# Redesigning a three-helix minibinder against a zinc finger CGNR domain protein

The most distinctive feature of this site is a tryptophan on a strand of the target, two residues after a cysteine. Around it lie a loop rich in polar and acidic residues, a second loop carrying an arginine, and a few helical residues that offer small, partly greasy surfaces. A binder here has to satisfy both charge and hydrophobic contact.

The target is the zinc finger CGNR domain-containing protein from Streptomyces; the sequence shown may be one domain of it.

Target sequence: MSKTAVISEAEELMAFLNTWLIPNDTRQPTETLPDLATDRDRWDKTFARVPAPVTPAEREELLGLRDELRADVEERGWGRLDTWLQRSPLRARVQEGHLVHRGADTPTGEVLKLAVELVAQGRWTRVRACPDCRWVFYDQSRNNSRVWCSMYAGETGRACGSIAKVKEMRSRSAG

The binder is an 81-residue minibinder made of three helices.

Starting design: SNLSPAERAELIRRRYDFILNFIKEQMEFYHAARAAGSELADSYNLAVEESYERGRLYLQMTGADDLLADLEREKRRLRAQ

The two are predicted to dock like this:
Amino acid sequence: MSKTAVISEAEELMAFLNTWLIPNDTRQPTETLPDLATDRDRWDKTFARVPAPVTPAEREELLGLRDELRADVEERGWGRLDTWLQRSPLRARVQEGHLVHRGADTPTGEVLKLAVELVAQGRWTRVRACPDCRWVFYDQSRNNSRVWCSMYAGETGRACGSIAKVKEMRSRSAG
Amino acid sequence: SNLSPAERAELIRRRYDFILNFIKEQMEFYHAARAAGSELADSYNLAVEESYERGRLYLQMTGADDLLADLEREKRRLRAQ
Repeated sequence: MSKTAVISEAEELMAFLNTWLIPNDTRQPTETLPDLATDRDRWDKTFARVPAPVTPAEREELLGLRDELRADVEERGWGRLDTWLQRSPLRARVQEGHLVHRGADTPTGEVLKLAVELVAQGRWTRVRACPDCRWVFYDQSRNNSRVWCSMYAGETGRACGSIAKVKEMRSRSAG
Repeated sequence: SNLSPAERAELIRRRYDFILNFIKEQMEFYHAARAAGSELADSYNLAVEESYERGRLYLQMTGADDLLADLEREKRRLRAQ
């Protein structure tokens, strides 16, 4: 099978983490992974490296992995990723002069490889979750200093990175 | 989800409308800032691109192919101004 569209490790990992999301207009969480997993054509358009889960067990494992990796990204940590790697270790190999990682031939294994490749490149902490809407984005800033997604400079009384977020932070500091 | 197919389609449509309206607004701010030589033009352009990618991914994952095609066409139209 040809994967003619080049999707970076960061882009694919973010797509995986964003299979759960909070639309800004409704503020009600949306779970898309189970339905997406039953649509092979749509899965393959979304994910270049991660194969569609074949069994309910694989799907449930991916849901758990996604939730735990989201928690790590939101906390700017890596403890849950490391726990998953202890259970499903990767091997470093060199093929044609390039470092490659090998692991379980499963959807979970491919997600773990994406994550480890970002860590190896020093790019893990650039994958961020917006504190307001929890959208997972890539911080392109020079100093790795971006906190909020860019979605809202809107007028609805609440926006990502708005005065409301500053007020909440001040309340916690004053307590 | 416990939504009926019609309720799900309406929710997806509402979310699309919100994202597209945001993109249109940021494009207007971008063009105005660029014409004025304002440093804010880069910020508005970033907001356009990130909102487009967010909308694209959402519509792709939820299977809203007609809305995805509309989003892509609208972005091309707005960029051609």

The tryptophan is target W135. Binder R54 and L57, both on helix 2, pack against it. Elsewhere on helix 2, E50 pairs with target R146, Y58 covers target L21, and M61 sits against target N18 and T19. Helix 1 brings R14 to target D25, R15 to target P23, and F18, I19 and F22 to the loop around target M151.

Structures and binding effects alike are computed here, and none has been measured. Each mutant below is compared with the incumbent, meaning the best-ranked design up to that point. All mutations are in the binder.

## R14Q with L57M

R14, on helix 1, forms a salt bridge with target D25. L57, on helix 2, packs on target A15 and W135. This mutant replaces the first with a neutral polar side chain and the second with a more flexible hydrophobic one.

The pair is predicted to be strongly damaging, and the starting design remains the incumbent. The model finds no dependable placement for the mutant, so there are no new contacts to read. Glutamine cannot replace arginine's charge opposite D25, which probably hurts, but the share due to L57M is unknown.

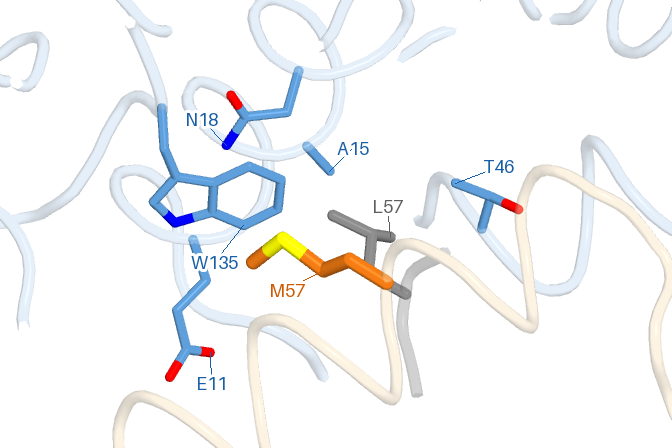
Close-up of L57M, with the old side chain in gray, the new one in orange and target residues, including A15, N18 and W135, in blue. Only one of the repeated predictions is pictured each time, with dashes for its possible hydrogen bonds; the description keeps to bonds found in a majority of the models.

## S51P with M61Q

S51 sits mid-helix 2 and only grazes target M151. M61, further along the same helix, packs on target N18 and T19. The mutations put a proline into the helix and a polar amide where the methionine was.

Predicted affinity decreases sharply, and the incumbent stays. Again the model cannot settle on a binding arrangement. Proline tends to disrupt the middle of a helix, and glutamine is less hydrophobic than methionine; either could contribute, and this mutant does not separate them.

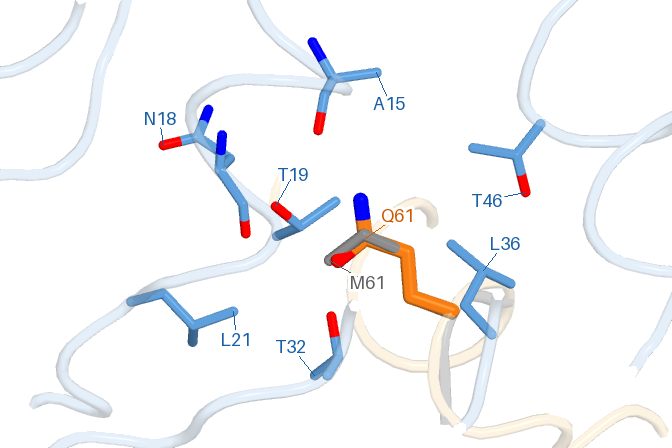
Close-up of M61Q, laid onto the earlier design's pose, with target residues including A15, N18, T19 and L36.

## R14M, F18N and R54V

Three contact residues change together. R14 holds its salt bridge with target D25, F18 on helix 1 packs on target M151 and Y152, and R54 on helix 2 packs on target W135 and M151.

The modelled interface deteriorates badly, so nothing is carried forward. No reliable pose emerges. The mutant gives up two positive charges and an aromatic ring at once, a plausible reason for the loss, though no single mutation can be blamed.

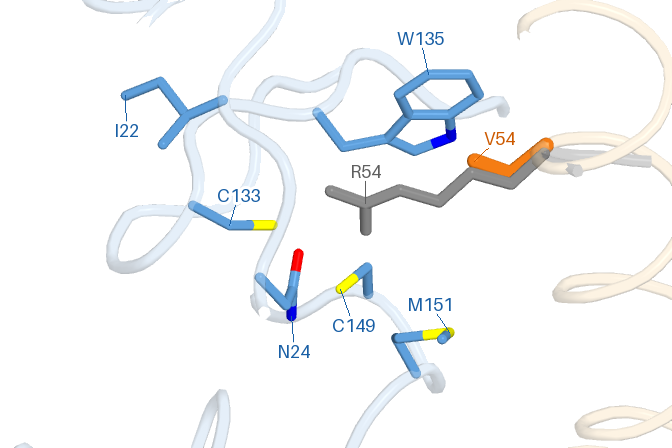
Close-up of R54V, laid onto the earlier design's pose, with target residues including I22, N24, W135 and M151.

## M61F

This mutation returns to M61 alone, the helix 2 residue resting on target N18 and T19. It exchanges a flexible hydrophobic side chain for a larger aromatic one.

M61F is predicted to be advantageous, by a plain margin, and becomes the incumbent. F61 now packs on target A15, N18, T19, T32, L36 and T46. Elsewhere, L46 comes to rest on target R146 and the E50 side chain gains a hydrogen bond to the backbone of S150, while Q60 no longer packs on target K45. The likely reason is that the bigger hydrophobic side chain fills more of this surface.

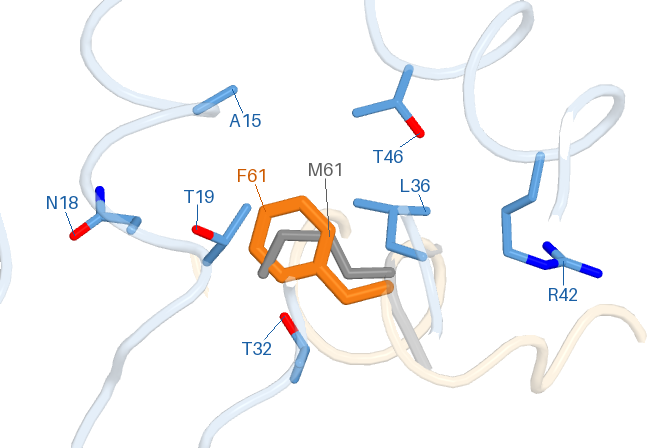
Close-up of M61F, with target residues including A15, N18, T32, L36 and T46.

## A47S with Q60Y

Both positions are on helix 2. A47 lightly touches target S150. Q60 hydrogen-bonds to target T46 and packs on it. The first mutation adds a small hydroxyl; the second replaces an amide with a bulky aromatic ring.

The pair is predicted to be very damaging, and the M61F design stays the incumbent. The mutant has no trustworthy bound pose. Tyrosine's bulk may not fit where glutamine did, but A47S changes too, so the cause remains open.

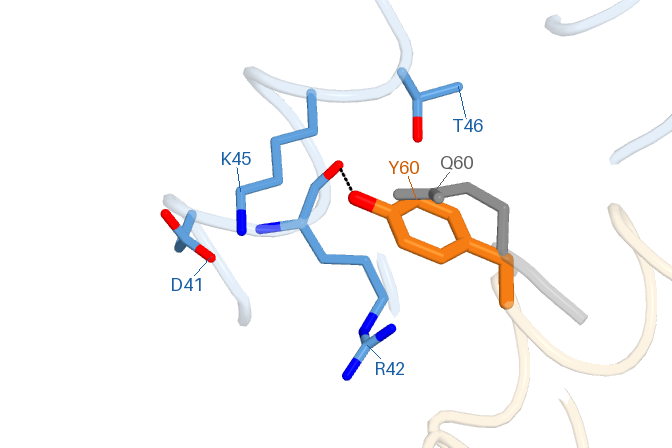
Close-up of Q60Y, with target residues D41, R42, K45 and T46.

## F22W, Y58V and G63D

F22, on helix 1, packs on target M151 and Y152. Y58, on helix 2, packs on target L21. G63 is in the loop after helix 2 and just reaches target R42. The mutant enlarges one aromatic, removes another and adds an acid to the loop.

Predicted affinity falls steeply, and the incumbent is unchanged. The modelled complex loses any clear binding mode. Y58V removes an aromatic ring from the L21 contact, which may matter, but the three effects cannot be told apart.

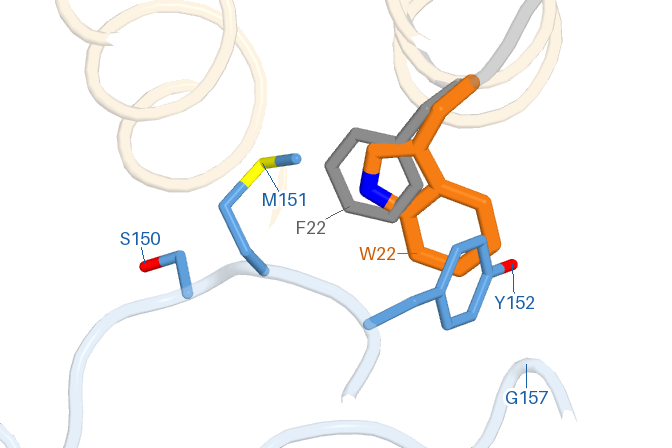
Close-up of F22W, laid onto the earlier design's pose, with target residues S150, M151, Y152 and G157.

## R15E with L40E

In the incumbent, R15 on helix 1 packs on target P23 and D25, forms a salt bridge with D25, and hydrogen-bonds to target T26 and T30. L40, on helix 2, has no lasting contact with the target. Both become glutamate, so R15 reverses its charge.

The modelled interface improves by a large margin, and both mutations are carried forward. The E15 side chain packs on target P23 and N24 and hydrogen-bonds to N24 and to the backbones of N24 and D25. R14 now packs on D25 and forms the salt bridge with it, and F18 packs on M151; L46 gives up its contact with R146. A plausible reading is that R14 supplies the charge D25 needs, leaving E15 to hydrogen-bond with the loop. How much L40E contributes is not known.

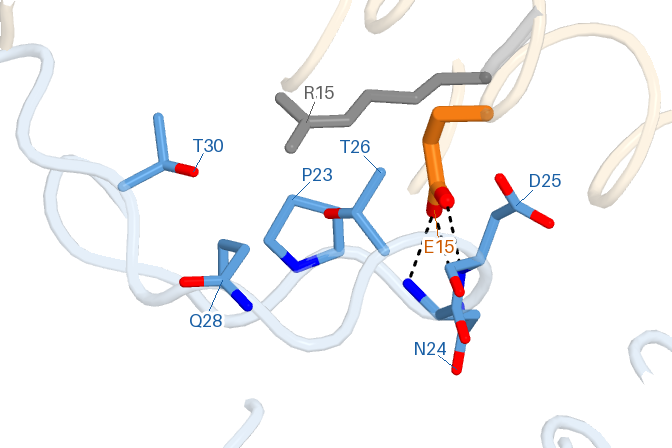
Close-up of R15E, with target residues including P23, N24, D25 and T26.

## N45D with T62V

N45, on helix 2, makes no consistent contact with the target. T62, near the end of that helix, only brushes target T32. One mutation adds a negative charge; the other swaps a hydroxyl for a methyl group.

The pair is predicted to be damaging, and neither mutation is kept. D45 still has no regular partner, and V62 still just brushes T32. The Q60 side chain loses a hydrogen bond to the backbone of target R42. These contacts alone do not explain the result.

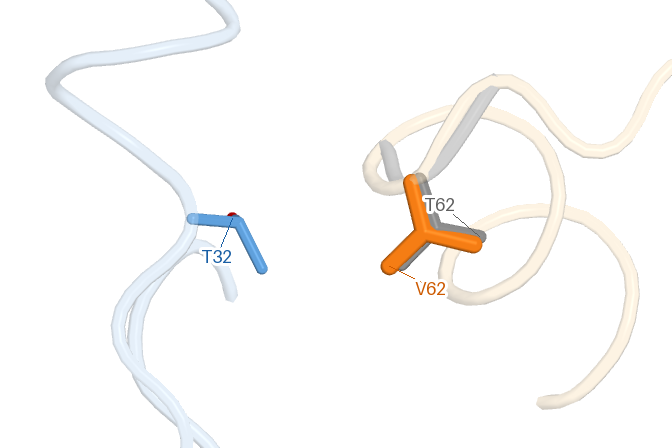
Close-up of T62V, with target residue T32.

## R14D

R14 now packs on target D25 and forms a salt bridge with it. This single mutation replaces the positive charge with a negative one.

Predicted affinity decreases, and the incumbent keeps R14. D14 sits near D25 with the same charge, and F61 no longer packs on target T46. Repulsion in place of attraction is the likely reason.

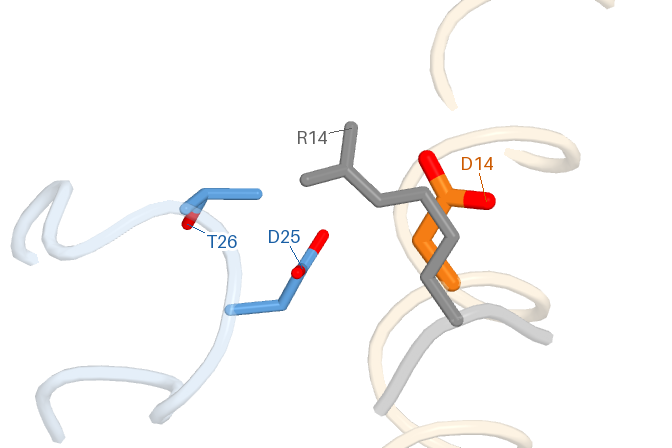
Close-up of R14D, with target residues D25 and T26.

## E50Q with R54D

E50, on helix 2, forms a salt bridge with target R146, and it hydrogen-bonds to and packs on target S150. R54, one turn along, packs on target W135 and M151, while its side chain hydrogen-bonds to N24 and to the backbone of I22. The mutant neutralizes the first and reverses the charge of the second.

The modelled interface deteriorates severely, and both original residues stay. There is no pose to interpret with confidence. Glutamine cannot form the salt bridge to R146, and aspartate is shorter than arginine and oppositely charged; both losses may count.

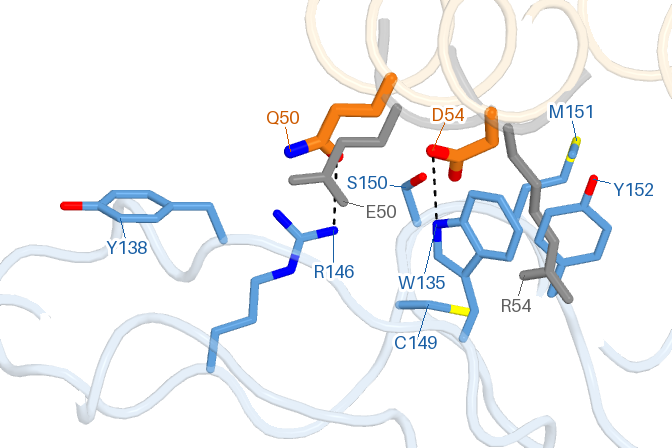
Close-up of R54D and E50Q, with target residues including W135, R146, S150 and M151.

## D17E, N45D and D70E

None of these positions has a steady contact with the target: D17 is on helix 1, N45 on helix 2 and D70 on helix 3. Two mutations lengthen an acid, and N45D adds a negative charge.

The trio is predicted to be advantageous, by a plain margin, and all three mutations join the incumbent. The new side chains still find no lasting partner on the target, and S51 stops packing on target M151. The contacts therefore do not account for the gain, and it cannot be assigned to one mutation.

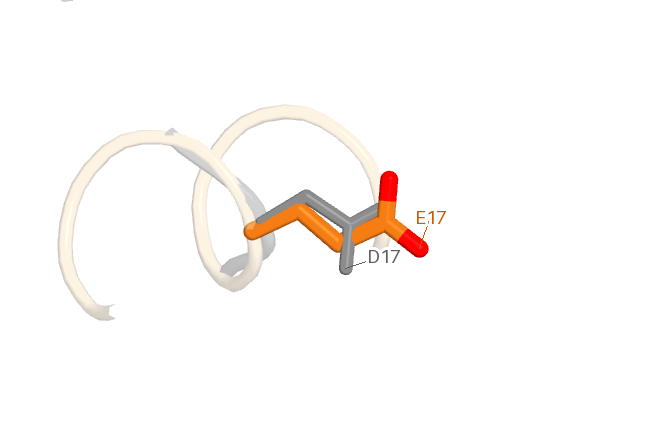
Close-up of D17E, with no target residue near enough to be drawn.

## E15A with E50K

E15 packs on target P23 and N24 and hydrogen-bonds to N24 and to the backbones of N24 and D25. E50 keeps its salt bridge with target R146 and its hydrogen bond to S150. The mutant trims the first to a methyl group and reverses the charge of the second.

The pair is predicted to be highly damaging, so both glutamates remain. The model offers no convincing bound state. Alanine cannot make E15's side-chain hydrogen bonds, and lysine would put a positive charge opposite R146, so either mutation could be responsible.

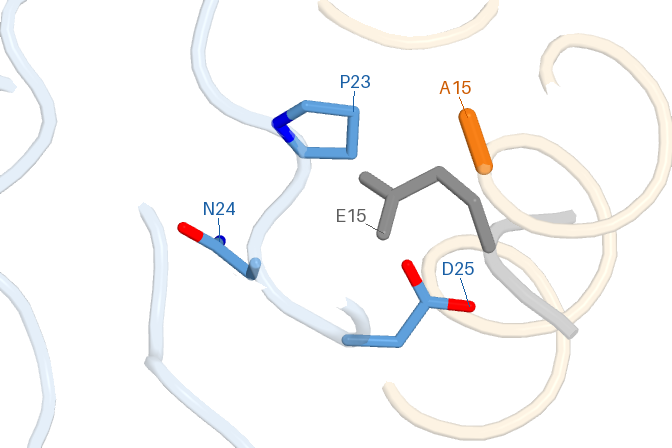
Close-up of E15A, with target residues P23, N24 and D25.

## L46H

L46, on helix 2, lies at the margin of the interface, lightly touching target Q140 and R146. Histidine makes this position polar.

Predicted affinity decreases, and L46 stays. Yet H46 gains contacts, packing on Q140 and hydrogen-bonding to R146, and E50 adds a hydrogen bond to the backbone of S150. The binder also shifts on the target, and F61 loses its packing on target A15. That loss may outweigh the local gains, but the contacts do not settle it.

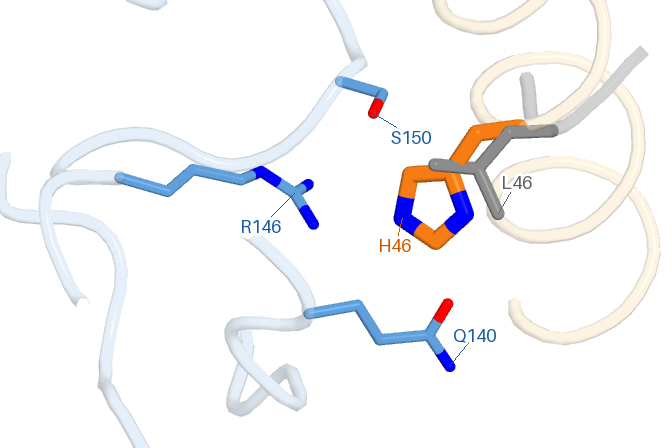
Close-up of L46H, with target residues Q140, R146 and S150.

## S51G with E53Q

S51, on helix 2, makes slight contact with target M151, while E53 on the same helix has no stable target contact. The mutant removes a small side chain and neutralizes an acid.

The pair is predicted to be tolerated, with essentially no change, and the incumbent stays as it is. G51 still makes slight contact with M151, Q53 remains without a partner, and F61 additionally packs on target L21. The small effect fits two positions that contribute little direct contact.

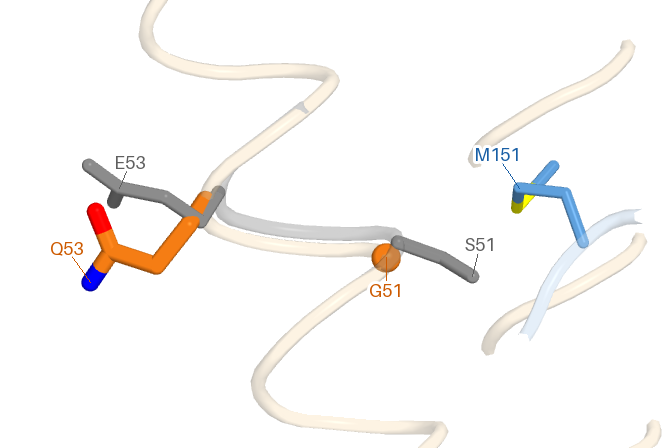
Close-up of S51G and E53Q, with target residue M151.

## F18W, L46T and Y58N

F18, on helix 1, packs on target N24, D25 and M151. L46 lightly touches target Q140 and R146, and Y58 packs on target L21. The mutant enlarges one aromatic and makes two other positions smaller and more polar.

The modelled interface deteriorates greatly, and none of the three is kept. The binder shifts: W18 holds N24 and D25 but loses M151, T46 has no regular contact, and N58 only skims L21 and W135. The backbone hydrogen bond from Q60 to target R42 also disappears. Reduced hydrophobic contact is a reasonable explanation for the mutant as a whole.

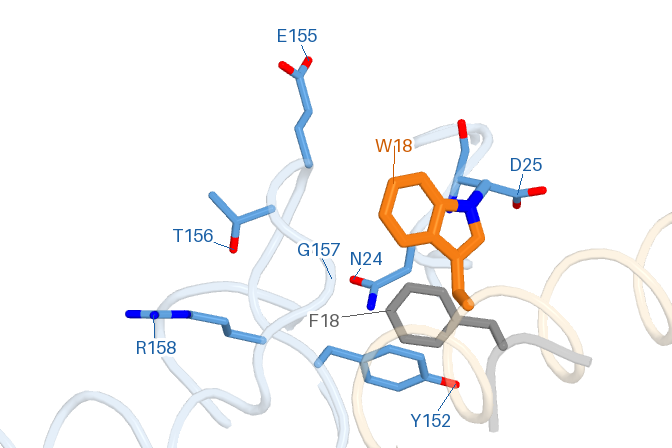
Close-up of F18W, with target residues including N24, D25, Y152 and R158.

## E50S, F61Q and G63E

E50 pairs with target R146 and hydrogen-bonds to S150. F61 packs on target A15, N18, T19, T32, L36 and T46. G63, in the loop, barely reaches target R42. The mutations remove a charge, replace an aromatic with an amide and add an acid.

The trio is predicted to be severely damaging, and the incumbent holds. No credible pose remains. Serine cannot form E50's salt bridge, and glutamine is a poor hydrophobic substitute for phenylalanine, but their separate costs are unknown.

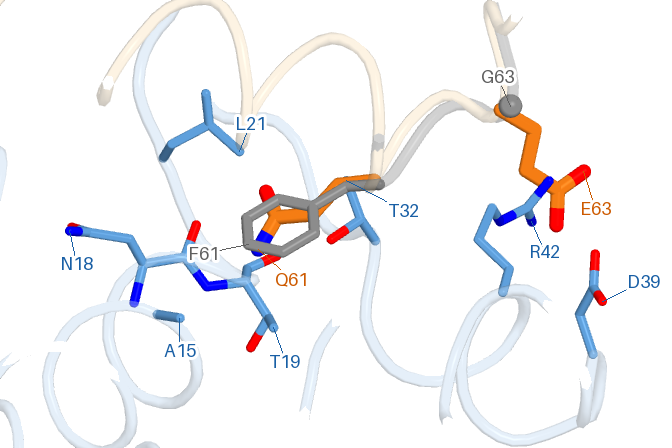
Close-up of F61Q and G63E, laid onto the earlier design's pose, with target residues including A15, N18, T19 and R42.

## R54N

R54 packs on target W135, and its side chain hydrogen-bonds to N24 and to the backbone of I22. Here it changes alone, to a shorter, neutral side chain that is still polar.

R54N is predicted to be strongly damaging, and R54 stays. The mutant yields no dependable binding pose. Asparagine has neither arginine's length nor its charge, which probably explains why polarity alone is not enough.

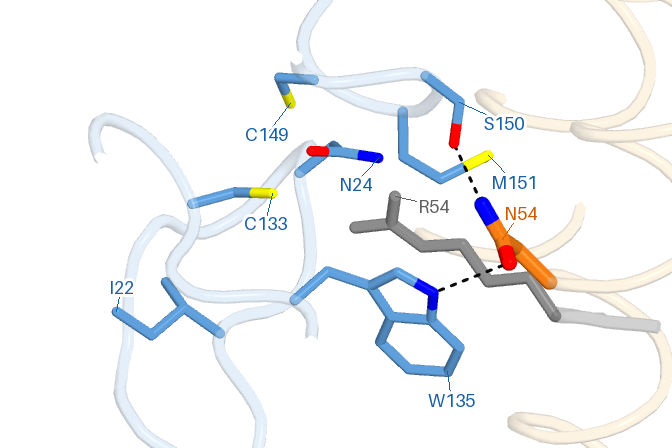
Close-up of R54N, with target residues including I22, N24, W135 and M151.

## The resulting design

The best design overall is the D17E, N45D and D70E mutant, which also carries M61F, R15E and L40E. It is predicted to be far better than the starting design, with a confidently modelled interface.

Final design: SNLSPAERAELIRREYEFILNFIKEQMEFYHAARAAGSEEADSYDLAVEESYERGRLYLQFTGADDLLAELEREKRRLRAQ

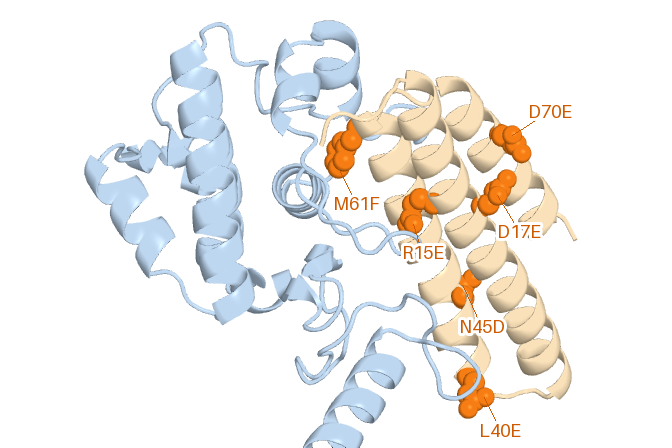
The whole final complex, with the target in pale blue, the binder in pale orange and the side chains that differ from the start as orange spheres.

## What this target wants from a binder

The predictions favor a long, positively charged side chain at position 54, beside target W135, N24 and I22. Asparagine fails there alone, and valine and aspartate fail in combinations, so R54 is the best-supported requirement.

At position 14, they favor a positive charge facing target D25. Aspartate is worse alone; glutamine and methionine appear only in failing combinations. Next to it, glutamate at 15 suits the loop at P23, N24 and D25, though it arrives together with L40E.

Position 61 wants a large hydrophobic side chain against target A15, N18, T19, T32, L36 and T46. Phenylalanine beats methionine in a direct comparison, and glutamine appears only in mutants that fail.

At position 50, an acid facing target R146 and S150 looks valuable. Glutamine, lysine and serine all coincide with large losses, but never alone. The same caution applies to keeping F18 and F22 near target M151, Y58 on L21, L57 on A15 and W135, and Q60 near R42 and T46.

Leucine at 46 is favored over histidine, even though histidine gains contacts, so a longer contact list is no guarantee of a better prediction. Away from the interface, the added acids at 17, 45 and 70 help as a group for reasons the contacts do not show. What to avoid is clearest where charge is concerned: do not place an acid at 14 against D25, and do not give up the arginine at 54.